Client: The target is a MarR family transcriptional regulator from the TACK group of archaea, possibly just one domain of it, and the binder is a nanobody.

Target sequence: MNTLPPRHPLEQALKTYQHIRVVKTLAEHGKPATKYALAKFTGLSLQRLDKILRELITQRWVNRHSTTPPKYSLNKDNQMLGKFLTFLSEANYLTMGEWVEDRGVG

Starting nanobody: QVQLQESGGGLVQAGGSLRLSCAASGTDFEFVSMGWYRQAPGKERELVAGITNLGRTDYADSVKSRFTISRDNAKNTVYLQMNSLKPEDTAVYYCAAKTVFDLGKPYWGQGTQVTVSS

Backbone model:
Amino acid sequence: MNTLPPRHPLEQALKTYQHIRVVKTLAEHGKPATKYALAKFTGLSLQRLDKILRELITQRWVNRHSTTPPKYSLNKDNQMLGKFLTFLSEANYLTMGEWVEDRGVG
Amino acid sequence: QVQLQESGGGLVQAGGSLRLSCAASGTDFEFVSMGWYRQAPGKERELVAGITNLGRTDYADSVKSRFTISRDNAKNTVYLQMNSLKPEDTAVYYCAAKTVFDLGKPYWGQGTQVTVSS
């Protein structure tokens, strides 16, 4: 059905499982991450990450910081993203589990 | 920036009760999960109780059935009701918070002393 309504912003942000993986990784990392760190954690190529990050930035799910090299973080002001992350936590998709000091060094 | 303010600590006789409060500011409380930790002299800091942003709770075995964690979203506050207190509950109690956006970076309160005398 190629004549369906235009793609919803949520469909753009969740376009592939790799989009979800990048979002999960940023939430679990807990601080702004370089593209190189994200590639290591996700197993994605830098080229694929560039595309995904651009799409997430366009949907205002991800912020790009003007550091050298650039760093990326989740947009904490995005309510839909917050609700999505809450759902992911309820689905046991995020590694946050118990209230344990799991990343005290950061 | 999340800021946490604890209150309610003090001196109490064994078998008594105290209620700790932790007020959070600087973030949308809807996405905040909170917990209480304690640290006794010479011991490592340990988790006592946690509550997720949706209200699901978890407790350390040592305090289960005696302590109750709760939240009041209208006041951006989490409470720890501590009943049947024992001398071994003596510690500095710390409030901690995480958001769903930043699961690896807890924010900490300043701590409040709880002393349980025999």
């Amino acid at each position: 059905m190629n004549t369906l309504p235009p793609r919803h912003p949520l469909e753009q942000a969740l376009k592939t499982y790799q989009h979800i993986r990048v979002v999960k990784t940023l939430a679990e990392h807990g601080k702004p991450a370089t593209k190189y760190a994200l590639a290591k954690f996700t197993g994605l190529s830098l080229q694929r990450l560039d595309k995904i990050l651009r799409e997430l930035i366009t949907q205002r799910w991800v912020n790009r910081h003007s550091t050298t090299p650039p760093k990326y973080s989740l947009n904490k002001d995005n309510q839909m993203l917050g609700k999505f992350l809450t759902f992911l936590s309820e689905a046991n998709y995020l590694t946050m589990g118990e209230w344990v000091e799991d990343r005290g060094v950061g | 920036q999340v800021q946490l303010q604890e209150s309610g600590g003090g001196l109490v006789q064994a078998g008594g009760s105290l209620r700790l409060s932790c007020a959070a500011s600087g973030t949308d409380f809807e996405f905040v999960s909170m917990g209480w930790y304690r640290q006794a002299p010479g011991k490592e800091r340990e988790l006592v109780a946690g509550i997720t942003n949706l209200g699901r709770t978890d407790y350390a075995d040592s305090v289960k059935s005696r302590f109750t964690i709760s939240r009041d979203n209208a006041k951006n506050t989490v409470y720890l009701q501590m009943n049947s207190l024992k001398p071994e509950d003596t510690a500095v109690y710390y409030c901690a918070a995480k958001t769903v956006f930043d699961l690896g970076k807890p924010y900490w309160g300043q701590g409040t002393q709880v002393t349980v005398s025999s």

Where do they meet?

Consultant: The site spans the target's helical stretches Leu26 to His29 and Gln79 to Glu90, their neighbouring loops, and the loop from Leu94 to Val100. Numbering runs sequentially along each chain, not by an antibody scheme. All structures and outcomes here are computed, not measured. Each mutant is compared with the template, the best design up to that point.

Client: The binder's Phe31, in CDR1, rests against the target's Gln79, Gly82 and Lys83. Does Phe31Met raise, lower or preserve predicted binding?

Consultant: It lowers it sharply, and the mutant has no reliable modelled pose. A flat ring probably covers the helix surface at the small Gly82 better than a flexible chain can. Phe31 stays.

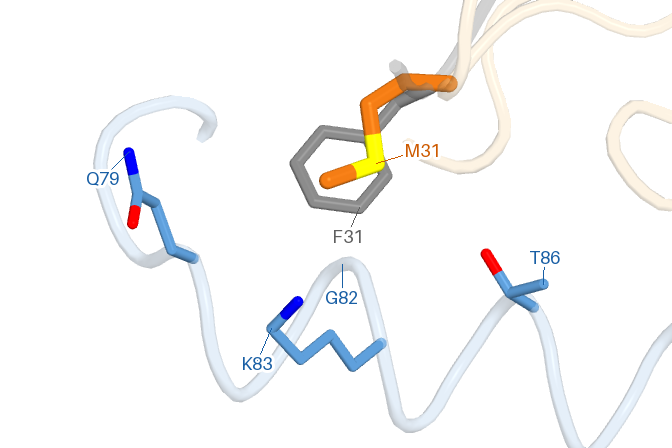
Phe31Met beside the target's Gln79, Gly82 and Lys83, with the old side chain gray, the new one orange and target residues blue. In every panel, a dashed line is a polar contact in that particular model; some don't hold up in repeat predictions, and the text doesn't count them.

Client: In CDR3, Asp102 touches the target's Gly30. If we swap in Asp102Glu, does the binder hold on any differently?

Consultant: Yes, it is predicted to hold on better, and this becomes the template. Glu102 still touches Gly30, while the binder's Val100 loses the target's Gly82. The contacts don't explain the gain.

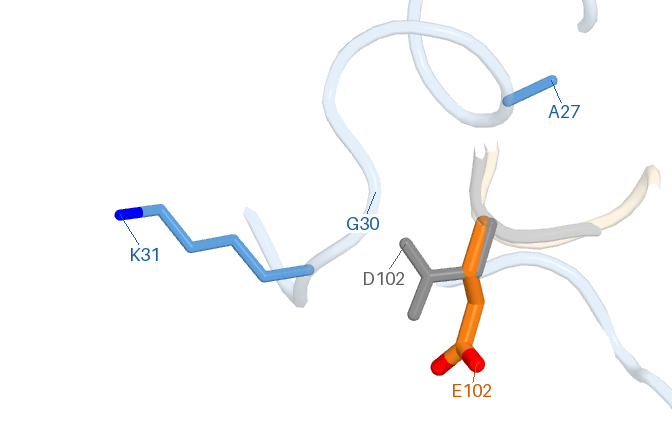
Asp102Glu near the target's Ala27, Gly30 and Lys31.

Client: Gly50 in CDR2 has no steady partner, while Phe101 in CDR3 lies against the target's Asn75, Lys76, Leu81, Gly82 and Leu85. Is Gly50Leu with Phe101Tyr worth pursuing?

Consultant: Yes, it is predicted to bind better, so both swaps join the template. Leu50 reaches the target's Trp99. Tyr101 keeps the ring's contacts, adds Leu74, and hydrogen bonds to the backbone of Asn78 and Gly82. The binder's Ala96, Lys98 and Val100 also gain contacts with the target's Trp99, Gly97 and Gly82, respectively. Added hydrophobic cover and an anchored hydroxyl could both help, but the credit can't be divided.

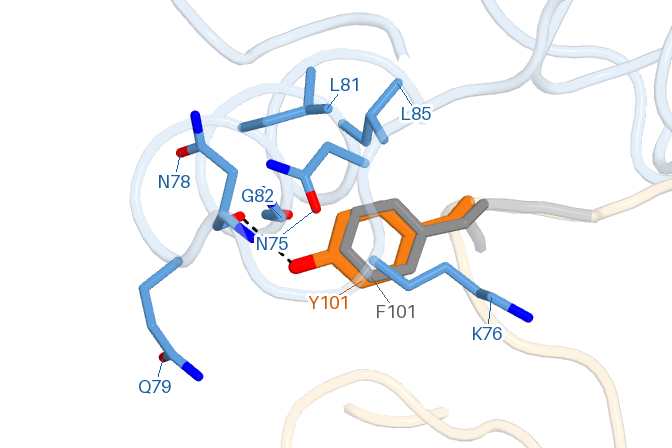
Phe101Tyr among the target's Asn75, Lys76, Asn78, Leu81, Gly82 and Leu85.

Client: Leu54 in CDR2 leans on the target's Thr86 and Glu90. How would Leu54Arg change the interaction?

Consultant: It likely wouldn't change it, by the prediction, so Leu54 stays. Arg54 keeps both contacts and adds a salt bridge to Glu90. That may be worth little because the binder's Arg56 already pairs with this glutamate.

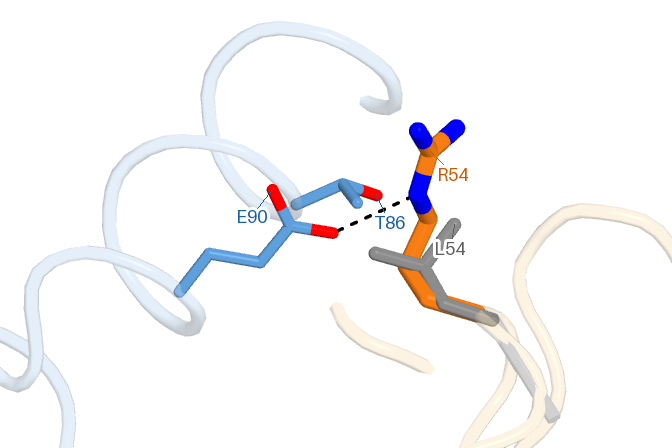
Leu54Arg beside the target's Thr86 and Glu90.

Client: Met34 in CDR1 only grazes the target's Trp99, and Tyr101 has its two backbone hydrogen bonds. Is Met34Trp with Tyr101Phe expected to increase affinity?

Consultant: No, a decrease is expected, and neither is kept. Trp34 still only brushes Trp99. Phe101 loses both hydrogen bonds and the target's Leu74, and the binder's Val100 slips off Gly82. The missing hydroxyl is a plausible cause, though the bulky tryptophan may contribute.

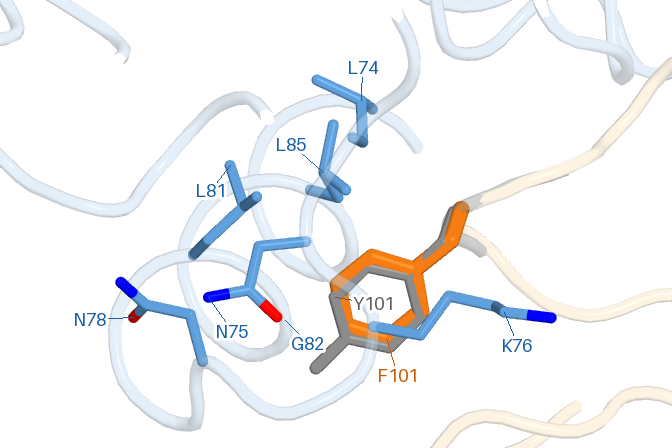
Tyr101Phe with the target's Leu74, Asn78, Leu81, Gly82 and Leu85.

Client: Tyr101 fills the pocket running from the target's Leu74 to Leu85. Does Tyr101Met raise, lower or preserve binding?

Consultant: It lowers predicted binding greatly, so the tyrosine remains. Met101 touches only Lys76, Leu81 and Leu85, without hydrogen bonds, and the binder's Val100 again loses Gly82. Hydrophobicity alone seems insufficient without the ring's shape and its hydroxyl.

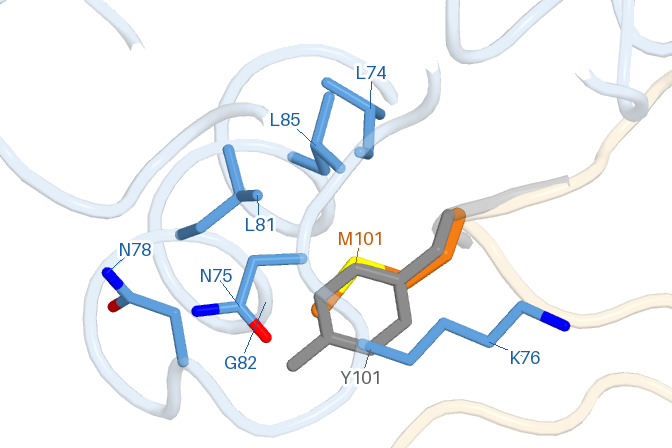
Tyr101Met among the target's Lys76, Asn78, Leu81, Gly82 and Leu85.

Client: Lys98 in CDR3 hydrogen bonds to the backbone of the target's Met96, Gly97 and Glu98, and lies against Met96 and Trp99. Leu54 touches Thr86 and Glu90. With Leu54Lys and Lys98Val, is the hold any different?

Consultant: Yes, the modelled hold weakens, and the template is unchanged. Lys54 keeps leucine's contacts but forms no salt bridge. Val98 still touches Met96 and Trp99, yet all three hydrogen bonds go. That is the likelier cost, although the pair doesn't isolate it.

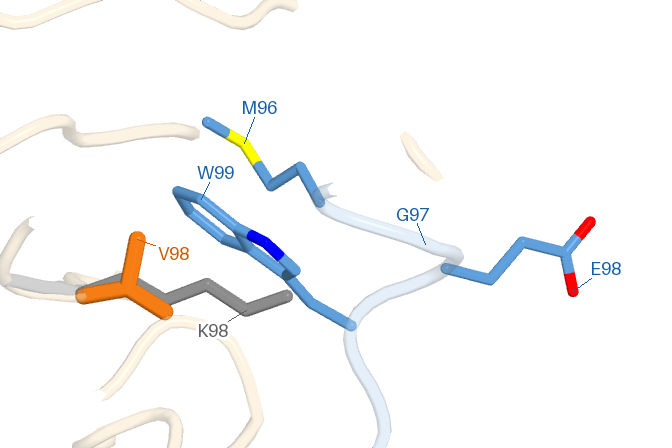
Lys98Val beside the target's Met96, Gly97, Glu98 and Trp99.

Client: In the current template, Glu102 touches the target's Gly30 and Lys76, forming a salt bridge with the lysine. Is Glu102Met worth pursuing?

Consultant: No, it is predicted to bind far worse, with no dependable pose, so Glu102 stays. Methionine is similar in length but uncharged, which suggests that the carboxylate matters, perhaps through its pairing with Lys76.

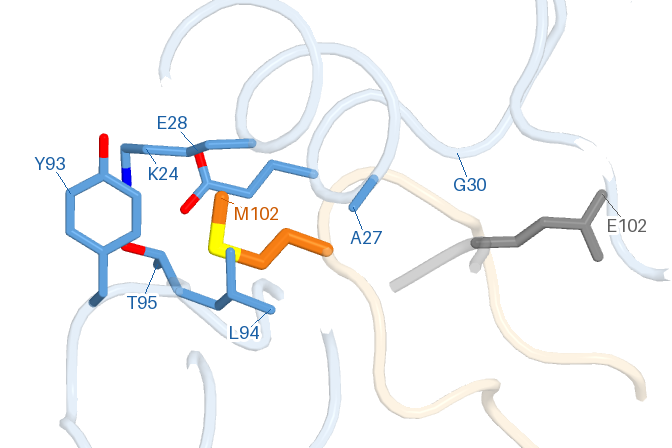
Glu102Met laid onto the template's pose, near the target's Ala27, Glu28, Gly30 and Leu94.

Client: Asp28 in CDR1 hydrogen bonds to the target's Gln79, and Tyr101 to the backbone of Asn78 and Gly82. How would Asp28Gln with Tyr101His change the interaction?

Consultant: It would weaken it greatly in the prediction, and both are dropped. Gln28 keeps the bond to Gln79. His101 touches Leu74, Lys76, Leu81 and Leu85 but loses Asn75, Gly82 and both hydrogen bonds. Farther off, the binder's Lys98 loses its bonds to the target's Gly97 and Glu98, and the binder's Gly104 its backbone bond to the target's Glu28. CDR3 may be seated less well overall.

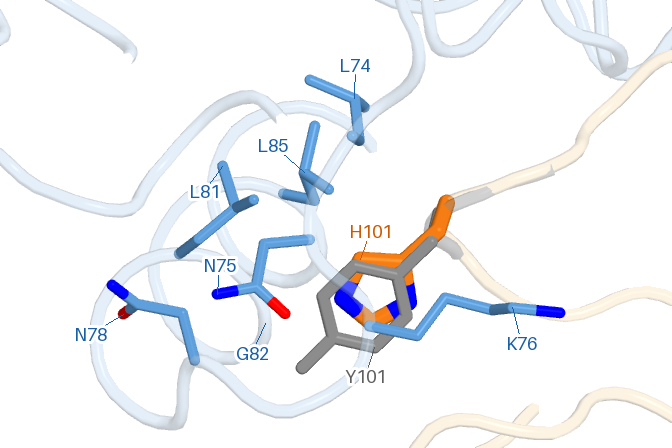
Tyr101His with the target's Leu74, Lys76, Asn78, Leu81, Gly82 and Leu85.

Client: Lys98 has three bonds to the target's backbone, beside Met96 and Trp99. Is Lys98Ile alone expected to increase affinity?

Consultant: No, a decrease is expected, so lysine stays. Ile98 keeps the packing on Met96 and Trp99, but its side chain cannot donate hydrogen bonds. The loop's backbone carbonyls probably need the lysine's charged tip.

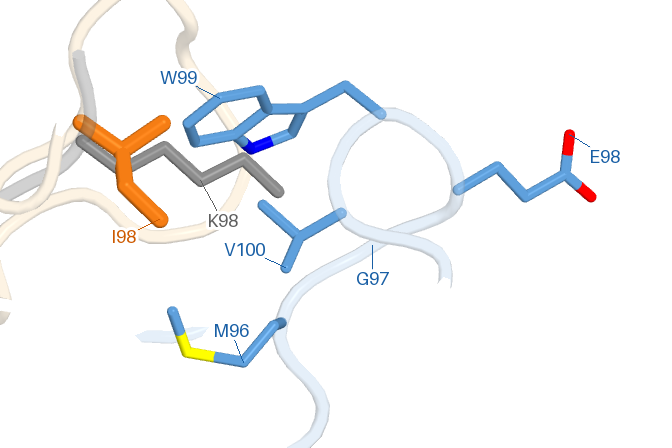
Lys98Ile beside the target's Met96, Gly97, Glu98 and Trp99.

Client: Back to Tyr101, bonded to the target's Asn78 and Gly82. Does Tyr101His by itself raise, lower or preserve binding?

Consultant: It lowers predicted binding, and isn't kept. His101 again touches only Leu74, Lys76, Leu81 and Leu85, probably being too short to reach where the hydroxyl does. The drop is smaller than with Asp28Gln alongside, suggesting that swap adds a cost despite keeping its hydrogen bond.

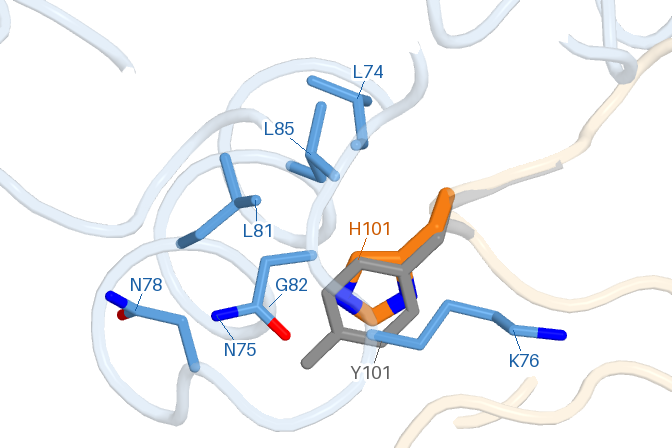
Tyr101His among the target's Leu74, Asn75, Lys76, Leu81 and Leu85.

Client: If we swap in Lys98Leu, where lysine grips the target's loop from Met96 to Trp99, does the binder hold on differently?

Consultant: Yes, it is predicted to hold less well, and the template stands. Like valine and isoleucine, Leu98 meets Met96 and Trp99 without the hydrogen bonds. Changing the branching apparently can't replace the amine.

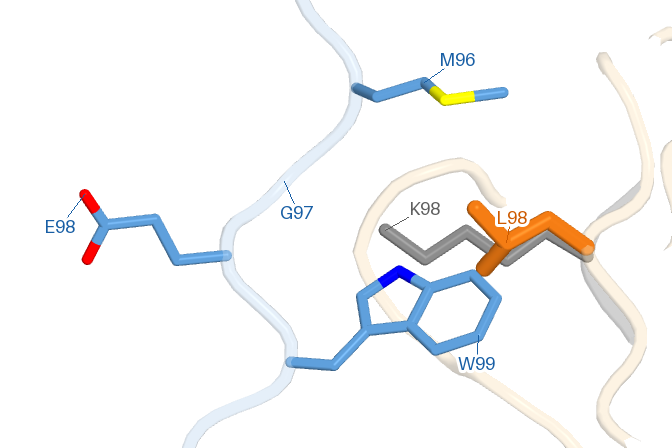
Lys98Leu with the target's Met96, Gly97, Glu98 and Trp99.

Client: Asn53 in CDR2 hydrogen bonds to the target's Thr86, and the binder's Val100 in CDR3 sits against Gly82 and Leu85. Is Asn53Ile with Val100Ala worth pursuing?

Consultant: No, predicted binding is much worse, so neither carries forward. Ile53 touches Thr86 without the hydrogen bond, and Ala100 reaches only Leu85. Both loosen contact with the same helix, and either or both could be responsible.

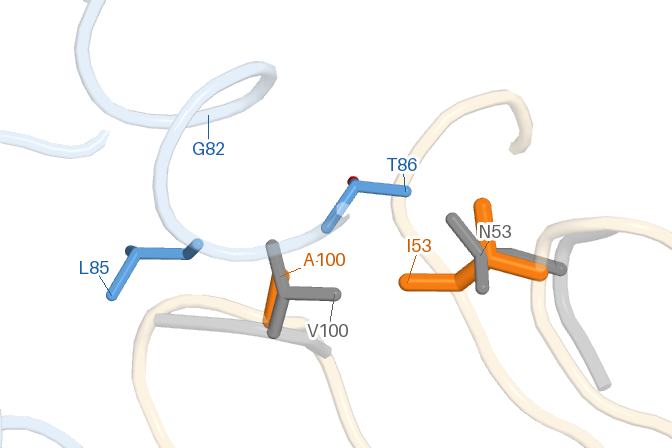
Asn53Ile and Val100Ala along the target's Gly82, Leu85 and Thr86.

Client: In this template, Ser33 in CDR1 makes only glancing contact with the target's Trp99. How would Ser33Asn change the interaction?

Consultant: It would strengthen it, according to the prediction, and this becomes the template. Asn33 rests against the target's Met96. The slightly longer side chain probably fills space that serine leaves open.

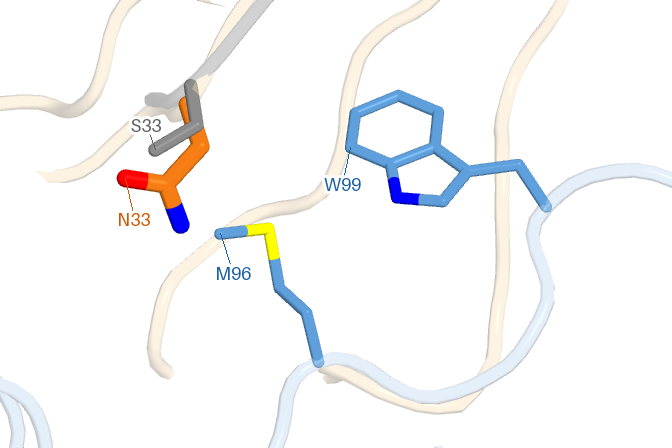
Ser33Asn near the target's Met96 and Trp99.

Client: Lys98 still has its three backbone bonds and touches the target's Trp99, and Tyr101 still bonds to Asn78 and Gly82. Is Lys98Arg with Tyr101Phe expected to increase affinity?

Consultant: No, a decrease is expected, and both are set aside. Arg98 keeps Trp99 but bonds only to the target's Glu98. Phe101 loses Leu74 and both hydrogen bonds, and the binder's Leu103 loses the target's Met96. Arginine's broad tip may fit the loop less well, but its effect can't be separated from the lost hydroxyl.

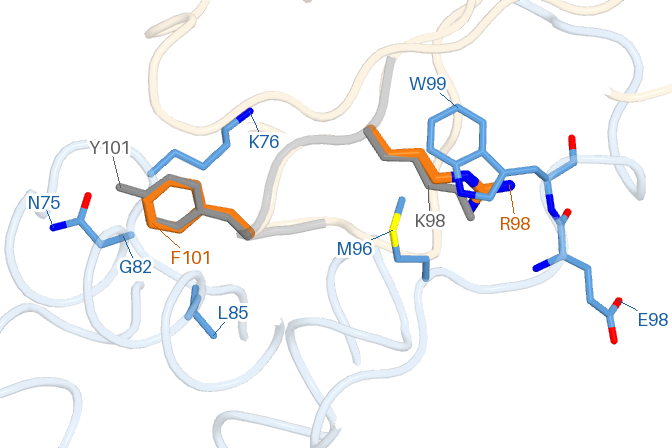
Lys98Arg and Tyr101Phe with the target's Lys76, Gly82, Leu85, Met96, Glu98 and Trp99.

Client: Leu103 in CDR3 nestles against the target's Leu94 and Met96, and its backbone bonds to that of Ala27. Does Leu103Glu raise, lower or preserve binding?

Consultant: It lowers predicted binding steeply, so Leu103 stays. The Ala27 bond survives, but both hydrophobic contacts go, as does the bond from the binder's Lys98 to Met96. A charged group is probably unwelcome on this oily patch.

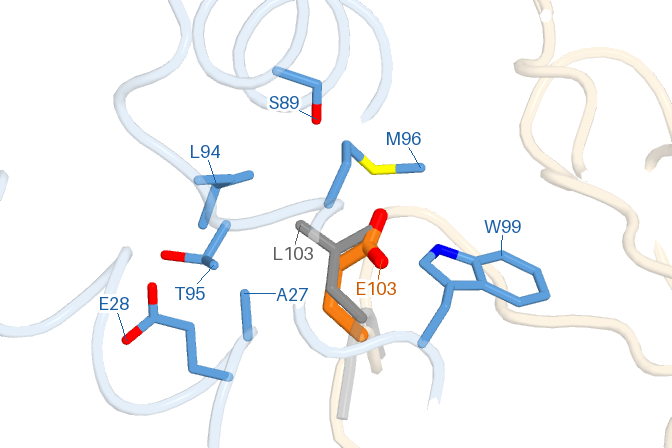
Leu103Glu near the target's Ala27, Leu94 and Met96.

Client: Which design is best overall?

Consultant: The one carrying Ser33Asn, Gly50Leu, Phe101Tyr and Asp102Glu. It is predicted to bind far better than the start, with a confidently modelled interface.

Final nanobody: QVQLQESGGGLVQAGGSLRLSCAASGTDFEFVNMGWYRQAPGKERELVALITNLGRTDYADSVKSRFTISRDNAKNTVYLQMNSLKPEDTAVYYCAAKTVYELGKPYWGQGTQVTVSS

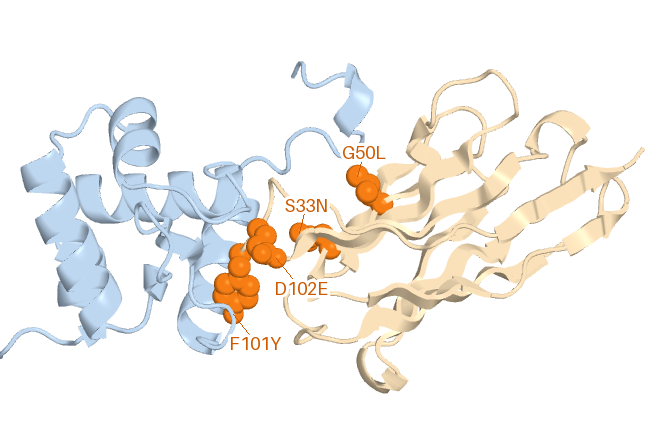
The final complex, with the target pale blue, the binder pale orange and the side chains that differ from the start as orange spheres.

Client: So what does this target want from a binder?

Consultant: The predictions favor a closely fitted CDR3. That means Tyr101, whose ring and hydroxyl suit the pocket at the target's Asn78, Leu81 and Gly82; Lys98, donating hydrogen bonds to the backbone from the target's Met96 to Glu98; an acid at 102, preferably glutamate, near the target's Lys76; and hydrophobic Leu103 on the target's Leu94 and Met96.

Around that, they favor the binder's aromatic Phe31 over the target's Gly82 and its Asn33 against Met96. The binder's Leu50, Asn53 and Val100 belong to the favored design too, as does Asp28, though none is swapped alone. They argue against smaller or flexible replacements for the rings at 31 and 101, purely hydrophobic side chains at 98 or 102, and an acid at 103. An extra salt bridge from position 54 brings no predicted gain.